The target was protein GrpE, the HSP-70 cofactor, from Alphaproteobacteria.

Target sequence: MIFVAGTMTMNPEIIDDFKAEVAAMVDKVRAEDGCLHYSLLVEDADKGLVNVLEKWRDDDALLVHFGQPWIMAFFEKFFPHMQDTTVKVFDISGERPLPGSE

Starting nanobody, numbered sequentially along the chain: DVQLVESGGGLVQAGGSLRLSCAASGFTLNDFTMYWGRQAPGKGREWVSGIMPNSDRTAYAKSVKGRFTISRDNAKNTLYLQMNNLKPEDTALYYCARLSFGPKPGIYWGQGTQVTVSS

Co-folded model of the target and the binder:
């Protein structure tokens, strides 16, 4: 099980289009085999700051995800507007409840 | 400069085999996620297969799984697609792509090689 997590910064002029495109595709992404969580969330529109949190079953599921035609089209549209990213893949060894939550 | 050149396409009978090549220059192929895609006449692009950097991890579209095999040769800096048991519906322009998420994110496409499968 893996997380894909971090932040992206992009040209603020494109942020409303980015939000619309994410909203349009999110149900298709969440329906992919091995997608356990998917969120690309604008934190600060004026700074073009986006939080990324995704959970995937394994690397194979993530590889298939990146290859989807609508994901590649999304990348082609928004990659030219990217300024910086800290997004990484994190290997997750396990889960446990918050302390005191049962 | 980054360049991807596909070759090995052609006309083949249904049930036949072809091996496509994608020669990469200007970068080390093994450092990037690499993909084969295809586009049939009058249709949108369809992803076919992908391979992870520094790994033998691969994935395939449902329509080609068990028939196609993606691989790479790091010494030749070349990506391959072995296509077996070809069907008329596999007829398309086949292209490779490099996906980058680094400081310069982007997708680099080859120009493609035509595969035509006759019945």
């Amino acid at each position: 099980m893996i997380f894909v997590a971090g932040t992206m910064t992009m040209n603020p002029e494109i942020i409303d289009d980015f939000k619309a495109e994410v909203a349009a595709m999110v149900d298709k992404v969440r329906a992919e085999d091995g997608c356990l969580h998917y969120s690309l969330l604008v934190e600060d529109a004026d700074k073009g700051l986006v939080n990324v949190l995704e959970k995937w079953r394994d690397d194979d599921a993530l590889l298939v995800h990146f290859g989807q035609p609508w994901i590649m089209a999304f990348f082609e549209k928004f990659f030219p507007h990217m300024q910086d990213t800290t997004v990484k893949v994190f290997d997750i060894s396990g889960e446990r409840p918050l302390p005191g939550s049962e | 400069d980054v360049q991807l050149v596909e070759s090995g396409g052609g006309l083949v009978q249904a049930g036949g085999s072809l091996r496509l090549s994608c020669a990469a220059s200007g970068f080390t192929l093994n450092d990037f996620t690499m993909y084969w895609g295809r586009q049939a006449p009058g249709k949108g692009r369809e992803w076919v297969s992908g391979i992870m950097p520094n790994s033998d991890r691969t994935a395939y579209a449902k329509s080609v799984k068990g028939r196609f095999t993606i691989s790479r040769d790091n010494a030749k800096n070349t990506l391959y697609l072995q296509m077996n048991n070809l069907k008329p519906e596999d007829t398309a322009l086949y292209y490779c792509a490099r996906l980058s998420f680094g400081p310069k994110p982007g997708i680099y496409w080859g120009q493609g090689t035509q595969v035509t499968v006759s019945s």

All structures and effects on binding described here were computed predictions, not measurements.

## Step 1: L99M and K104G

Under L99M and K104G, both in CDR3, the binder's predicted affinity moved downward. L99 had rested against the target's F66, F75 and F79; methionine reached M72 but gave up F79. The binder's Y35 also lost its hydrogen bond to the backbone of target L63. Position 104 made no lasting contact in either form, although a glycine there could have loosened the loop.

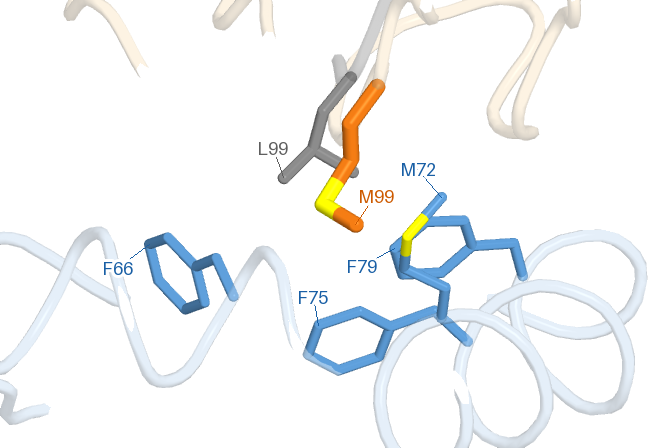
L99M beside target F66, M72, F75 and F79, with the old side chain gray, the new one orange and target residues blue. Throughout, dashed lines are the polar contacts of just the one model drawn; the discussion ignores those that don't recur across predictions.

## Step 2: R57W

R57W in CDR2 was expected to lower affinity for the target. Arginine had formed a salt bridge with target D60, whereas tryptophan only leaned on neighbouring D59. An uncharged ring was probably a poor partner for this acidic patch.

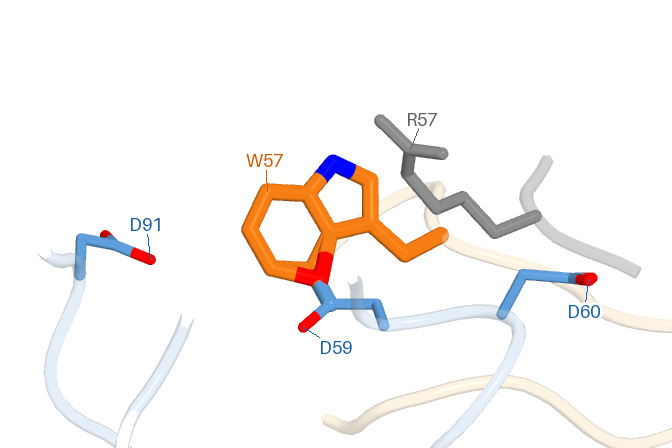
R57W with target D59, D60 and D91.

## Step 3: M52A and I107V

With M52A in CDR2 and I107V in CDR3, the predicted binding outlook was positive, and this design replaced the start as the incumbent. M52 had touched target D59 and L63, while alanine merely grazed L63. V107 kept isoleucine's contacts with target M72 and E76 and, despite being smaller, added F75 and F79. The binder's T33 also reached target L63. Less bulk may have let the surfaces settle together, but this step could not apportion the credit.

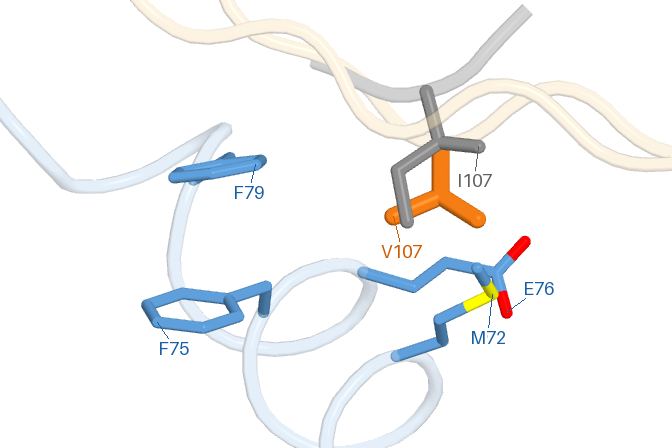
I107V with target M72, F75, E76 and F79.

## Step 4: G50R and L99R

Under G50R in CDR2 and L99R in CDR3, predicted affinity fell steeply. The variant could not be placed reliably on the target, so its contacts were unknown. G50 had sat just within reach of target L63, and L99 among the target's phenylalanines. Either hydrophobic site would plausibly resist a long, charged side chain.

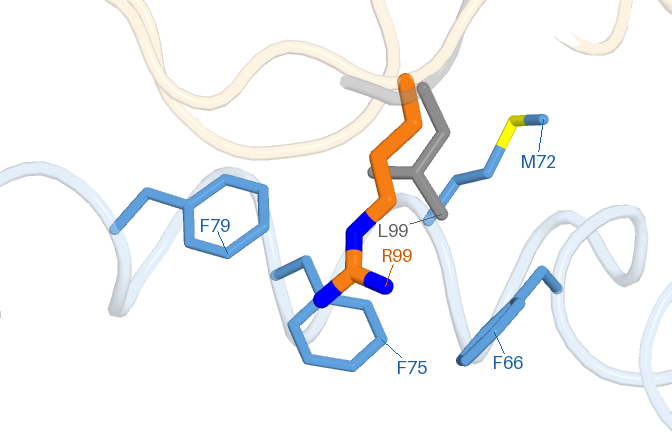
L99R laid onto the incumbent's pose, with target F66, M72, F75 and F79.

## Step 5: R57K and V107Y

R57K and V107Y together were expected to lower affinity greatly. Lysine moved the salt bridge from target D60 to D59. Tyrosine hydrogen-bonded to the backbone of target F66 but lost valine's contacts with F75 and E76. The ring may have been too large for the site, though the shifted salt bridge could also have contributed.

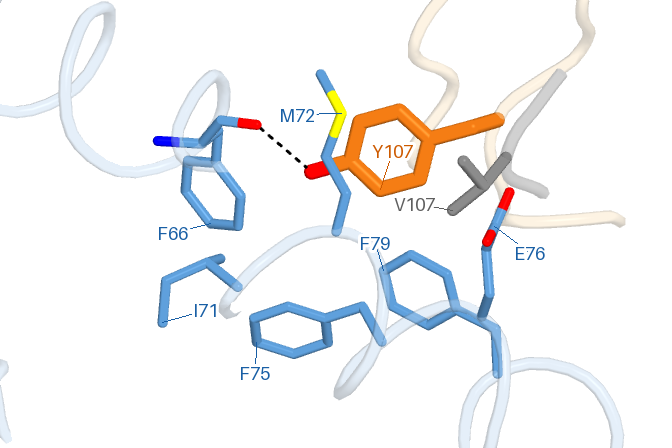
V107Y with target F66, I71, M72, F75, E76 and F79.

## Step 6: Y35L and F101I

For Y35L in CDR1 with F101I in CDR3, the computed outlook was strongly negative. Y35 had lain against target L63, F66, G67 and M72 while bonding to the L63 backbone. Leucine, shorter and lacking a hydroxyl, kept only M72. I101 held target F66 but exchanged F75 and F79 for V87. Either missing ring could have been costly.

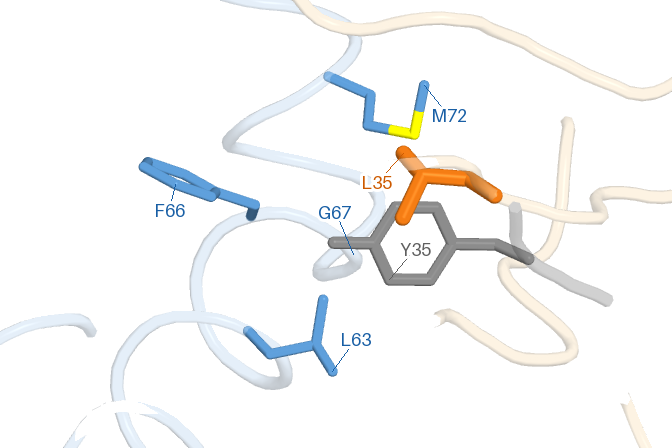
Y35L with target L63, F66, G67 and M72.

## Step 7: Y35L and A52M

Under Y35L and the reversion A52M, modelled affinity dropped far below the incumbent's. L35 again touched only target M72, and the restored methionine's contacts with target D59, L62 and L63 did not compensate. Two large losses sharing Y35L suggested that the tyrosine mattered, although it was never replaced alone.

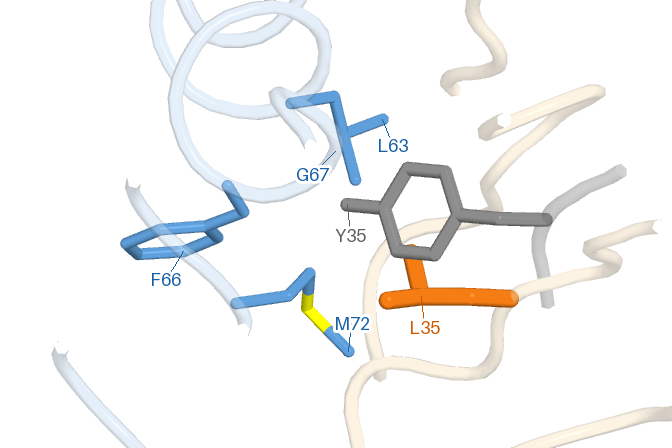
Y35L beside target L63, F66, G67 and M72.

## Step 8: F101L

F101L in the binder was expected to weaken binding. Leucine kept target F66 and F79 but lost F75, as did the binder's V107. Hydrophobicity alone seemed insufficient here: phenylalanine's broad ring probably spanned the target's aromatic cluster better.

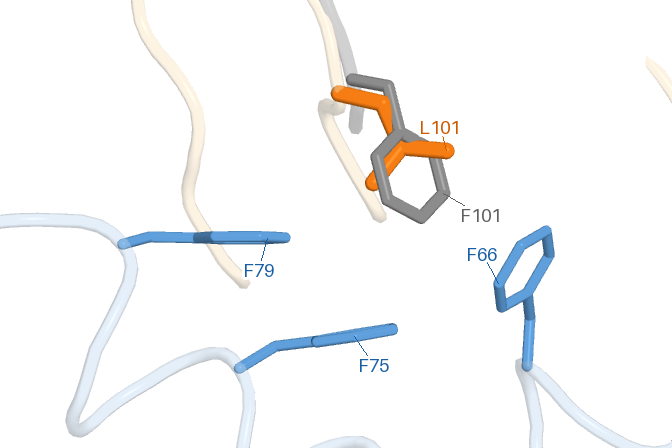
F101L with target F66, F75 and F79.

## Step 9: V107I

The predicted outlook for the reversion V107I was negative. Isoleucine retained target M72 and E76 but no longer met F75 or F79. This isolated one substitution from step 3 and showed that valine was favored in its own right, perhaps because one extra carbon spoiled a close fit.

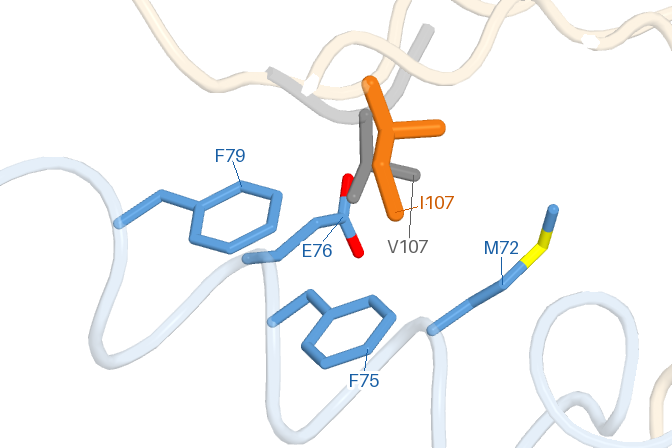
V107I with target M72, F75, E76 and F79.

## Step 10: T33M

Under T33M in CDR1, predicted affinity moved upward, and the variant became the incumbent. Threonine had touched only target L63; methionine also reached F66, and the binder's A52 settled against L63. The longer, flexible side chain apparently covered enough hydrophobic surface to outweigh the binder's V107 slipping off target F75 and F79.

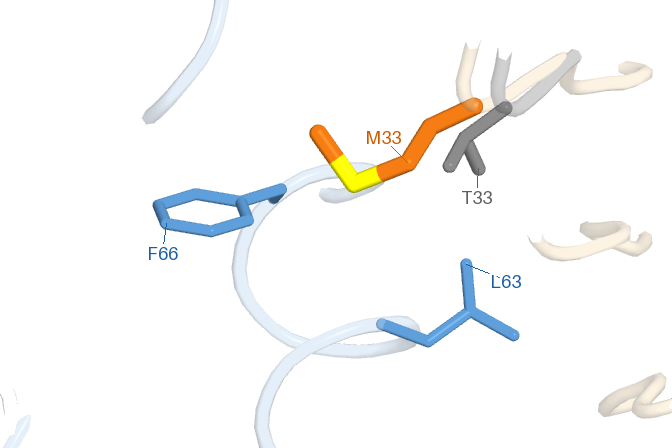
T33M with target L63 and F66.

## Step 11: M33V

M33V was expected to lower affinity for the target. Valine lost target F66 and only brushed L63. Since valine and threonine are both short and branched, and both fared worse than methionine, this position seemed to need reach as well as a nonpolar surface.

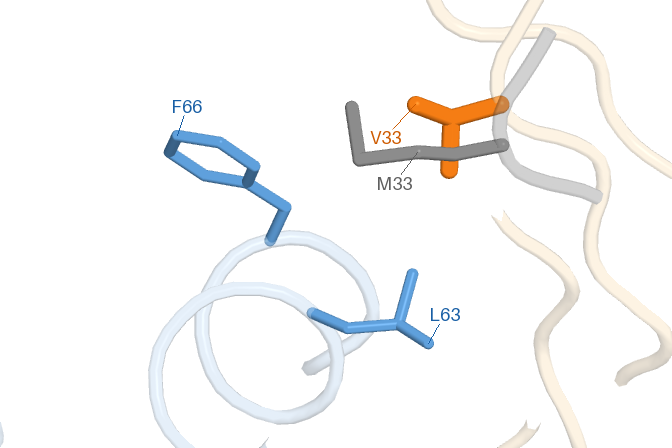
M33V with target L63 and F66.

## Step 12: A97I and V107E

With A97I and V107E in CDR3, the computed outlook was sharply negative. Position 97 touched target M72 both before and after. E107 also kept M72, but brought a negative charge close to target E76, where valine had simply packed. Repulsion was a likely cause, though the added bulk at 97 could not be excluded.

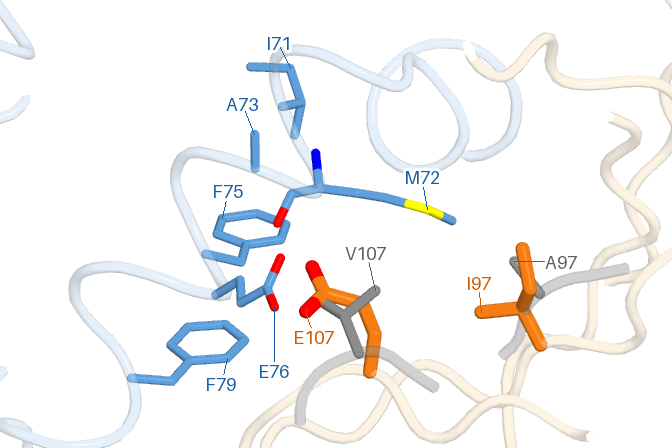
V107E and A97I with target I71, M72, A73, F75, E76 and F79.

## Step 13: F101G and P105E

Under F101G and P105E in CDR3, modelled affinity declined. Glycine gave up the ring's packing against target F66, F75 and F79, and glutamate only skimmed F79, where proline had rested. The binder's K104 gained backbone hydrogen bonds to target F79 and M82, suggesting a rearranged loop, but these apparently did not repay the lost hydrophobic contact.

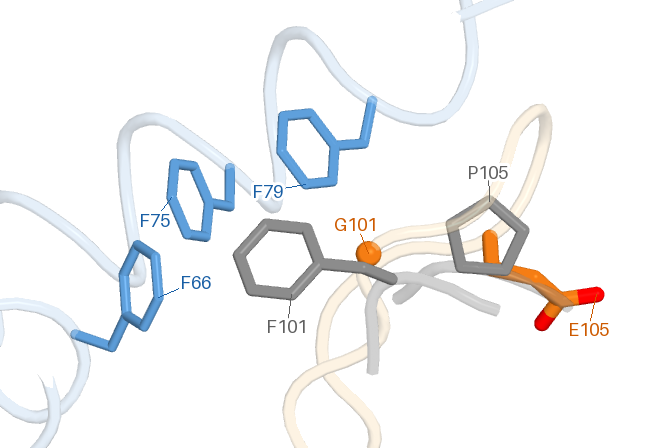
F101G and P105E with target F66, F75 and F79.

## Step 14: V107R

V107R was expected to reduce affinity severely. Despite its positive charge, arginine formed no salt bridge with target E76 and touched only M72. The binder's framework residue W109 also lost its hydrogen bond to target E76. The site probably could not accommodate so long and polar a side chain.

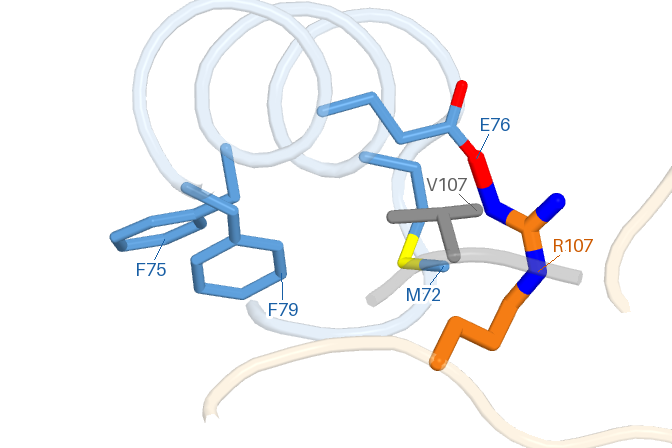
V107R with target M72, F75, E76 and F79.

## Step 15: V107N

For V107N, the predicted outlook was strongly negative. Asparagine replaced valine's packing with a hydrogen bond to the backbone of target M72, and the binder's Y35 and A97 both lost contact with that methionine. Because asparagine is close to valine in size, the result suggested that nonpolar character mattered too.

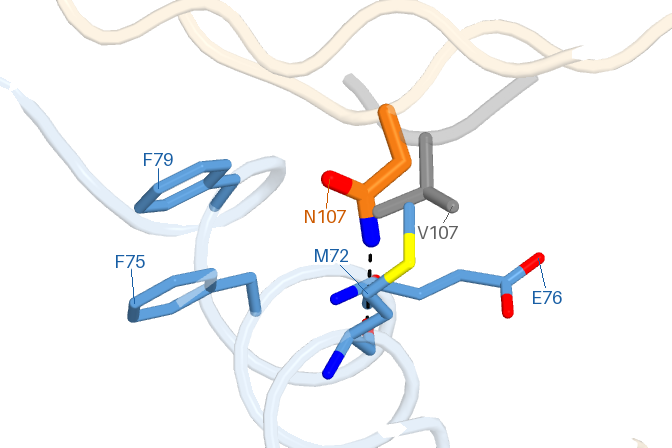
V107N with target M72, F75, E76 and F79.

## Step 16: P105V

Under P105V, predicted affinity stayed about level, and the incumbent was kept. Valine lay against target F79 as proline had, so a small nonpolar side chain seemed sufficient without proline's rigid ring.

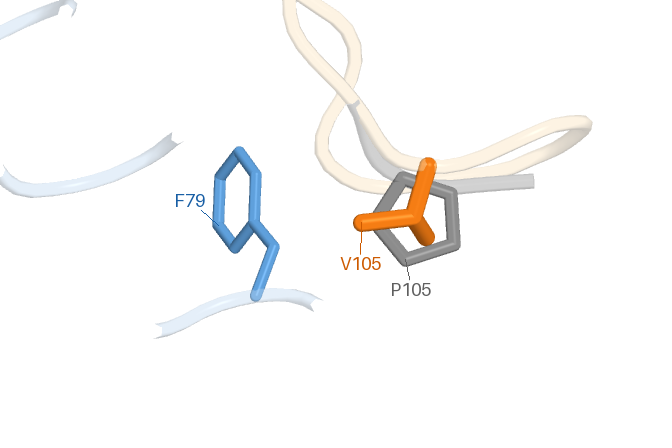
P105V with target F79.

## Step 17: G106A

G106A in CDR3 was expected to raise affinity and was carried forward. Both glycine and alanine only grazed target F79, so the residue's own contacts did not explain the gain. Its neighbour V107 did regain contact with F79, perhaps because alanine restricted the loop's flexibility.

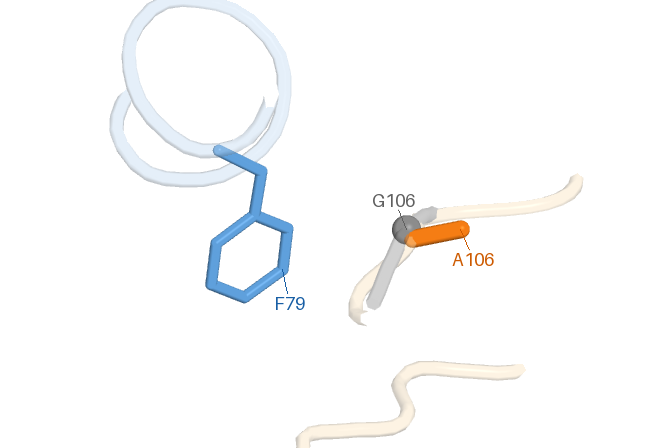
G106A with target F79.

The best design overall carried T33M, M52A, G106A and I107V. It had a confidently modelled interface and was predicted to bind far better than the start.

Final sequence: DVQLVESGGGLVQAGGSLRLSCAASGFTLNDFMMYWGRQAPGKGREWVSGIAPNSDRTAYAKSVKGRFTISRDNAKNTLYLQMNNLKPEDTALYYCARLSFGPKPAVYWGQGTQVTVSS

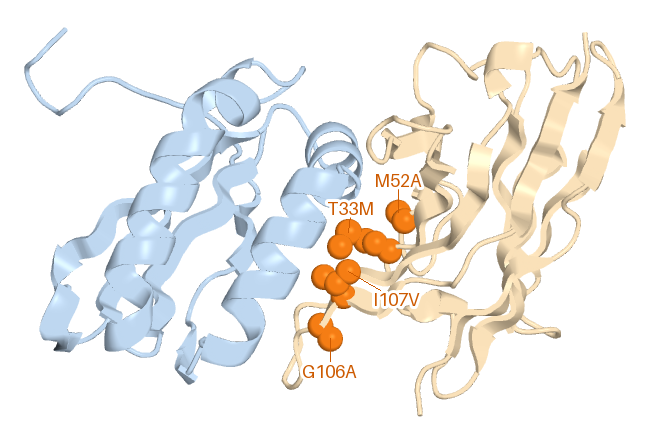
The final complex, with the target pale blue, the binder pale orange and side chains that differ from the start as orange spheres.

Against this target, the predictions favored close hydrophobic coverage of its helical residues L63, F66, M72, F75 and F79. In the binder's CDR1, that meant a long nonpolar side chain at 33 and a tyrosine at 35 bonding to the target backbone. In CDR3, it meant leucine at 99, an aromatic ring at 101, proline or valine at 105, alanine at 106 and a compact valine at 107. Around this core, the binder's R57 paired with target D60, its W109 hydrogen-bonded to target E76, and its W47 covered target V64, G67 and Q68.

The predictions disfavored short side chains at binder position 33, loss of the ring at 101, tryptophan at 57, and larger, polar or charged residues at 107. Paired substitutions also cautioned against replacing the binder's Y35 or L99. Variants that gained hydrogen bonds while giving up hydrophobic packing were consistently predicted to bind less well.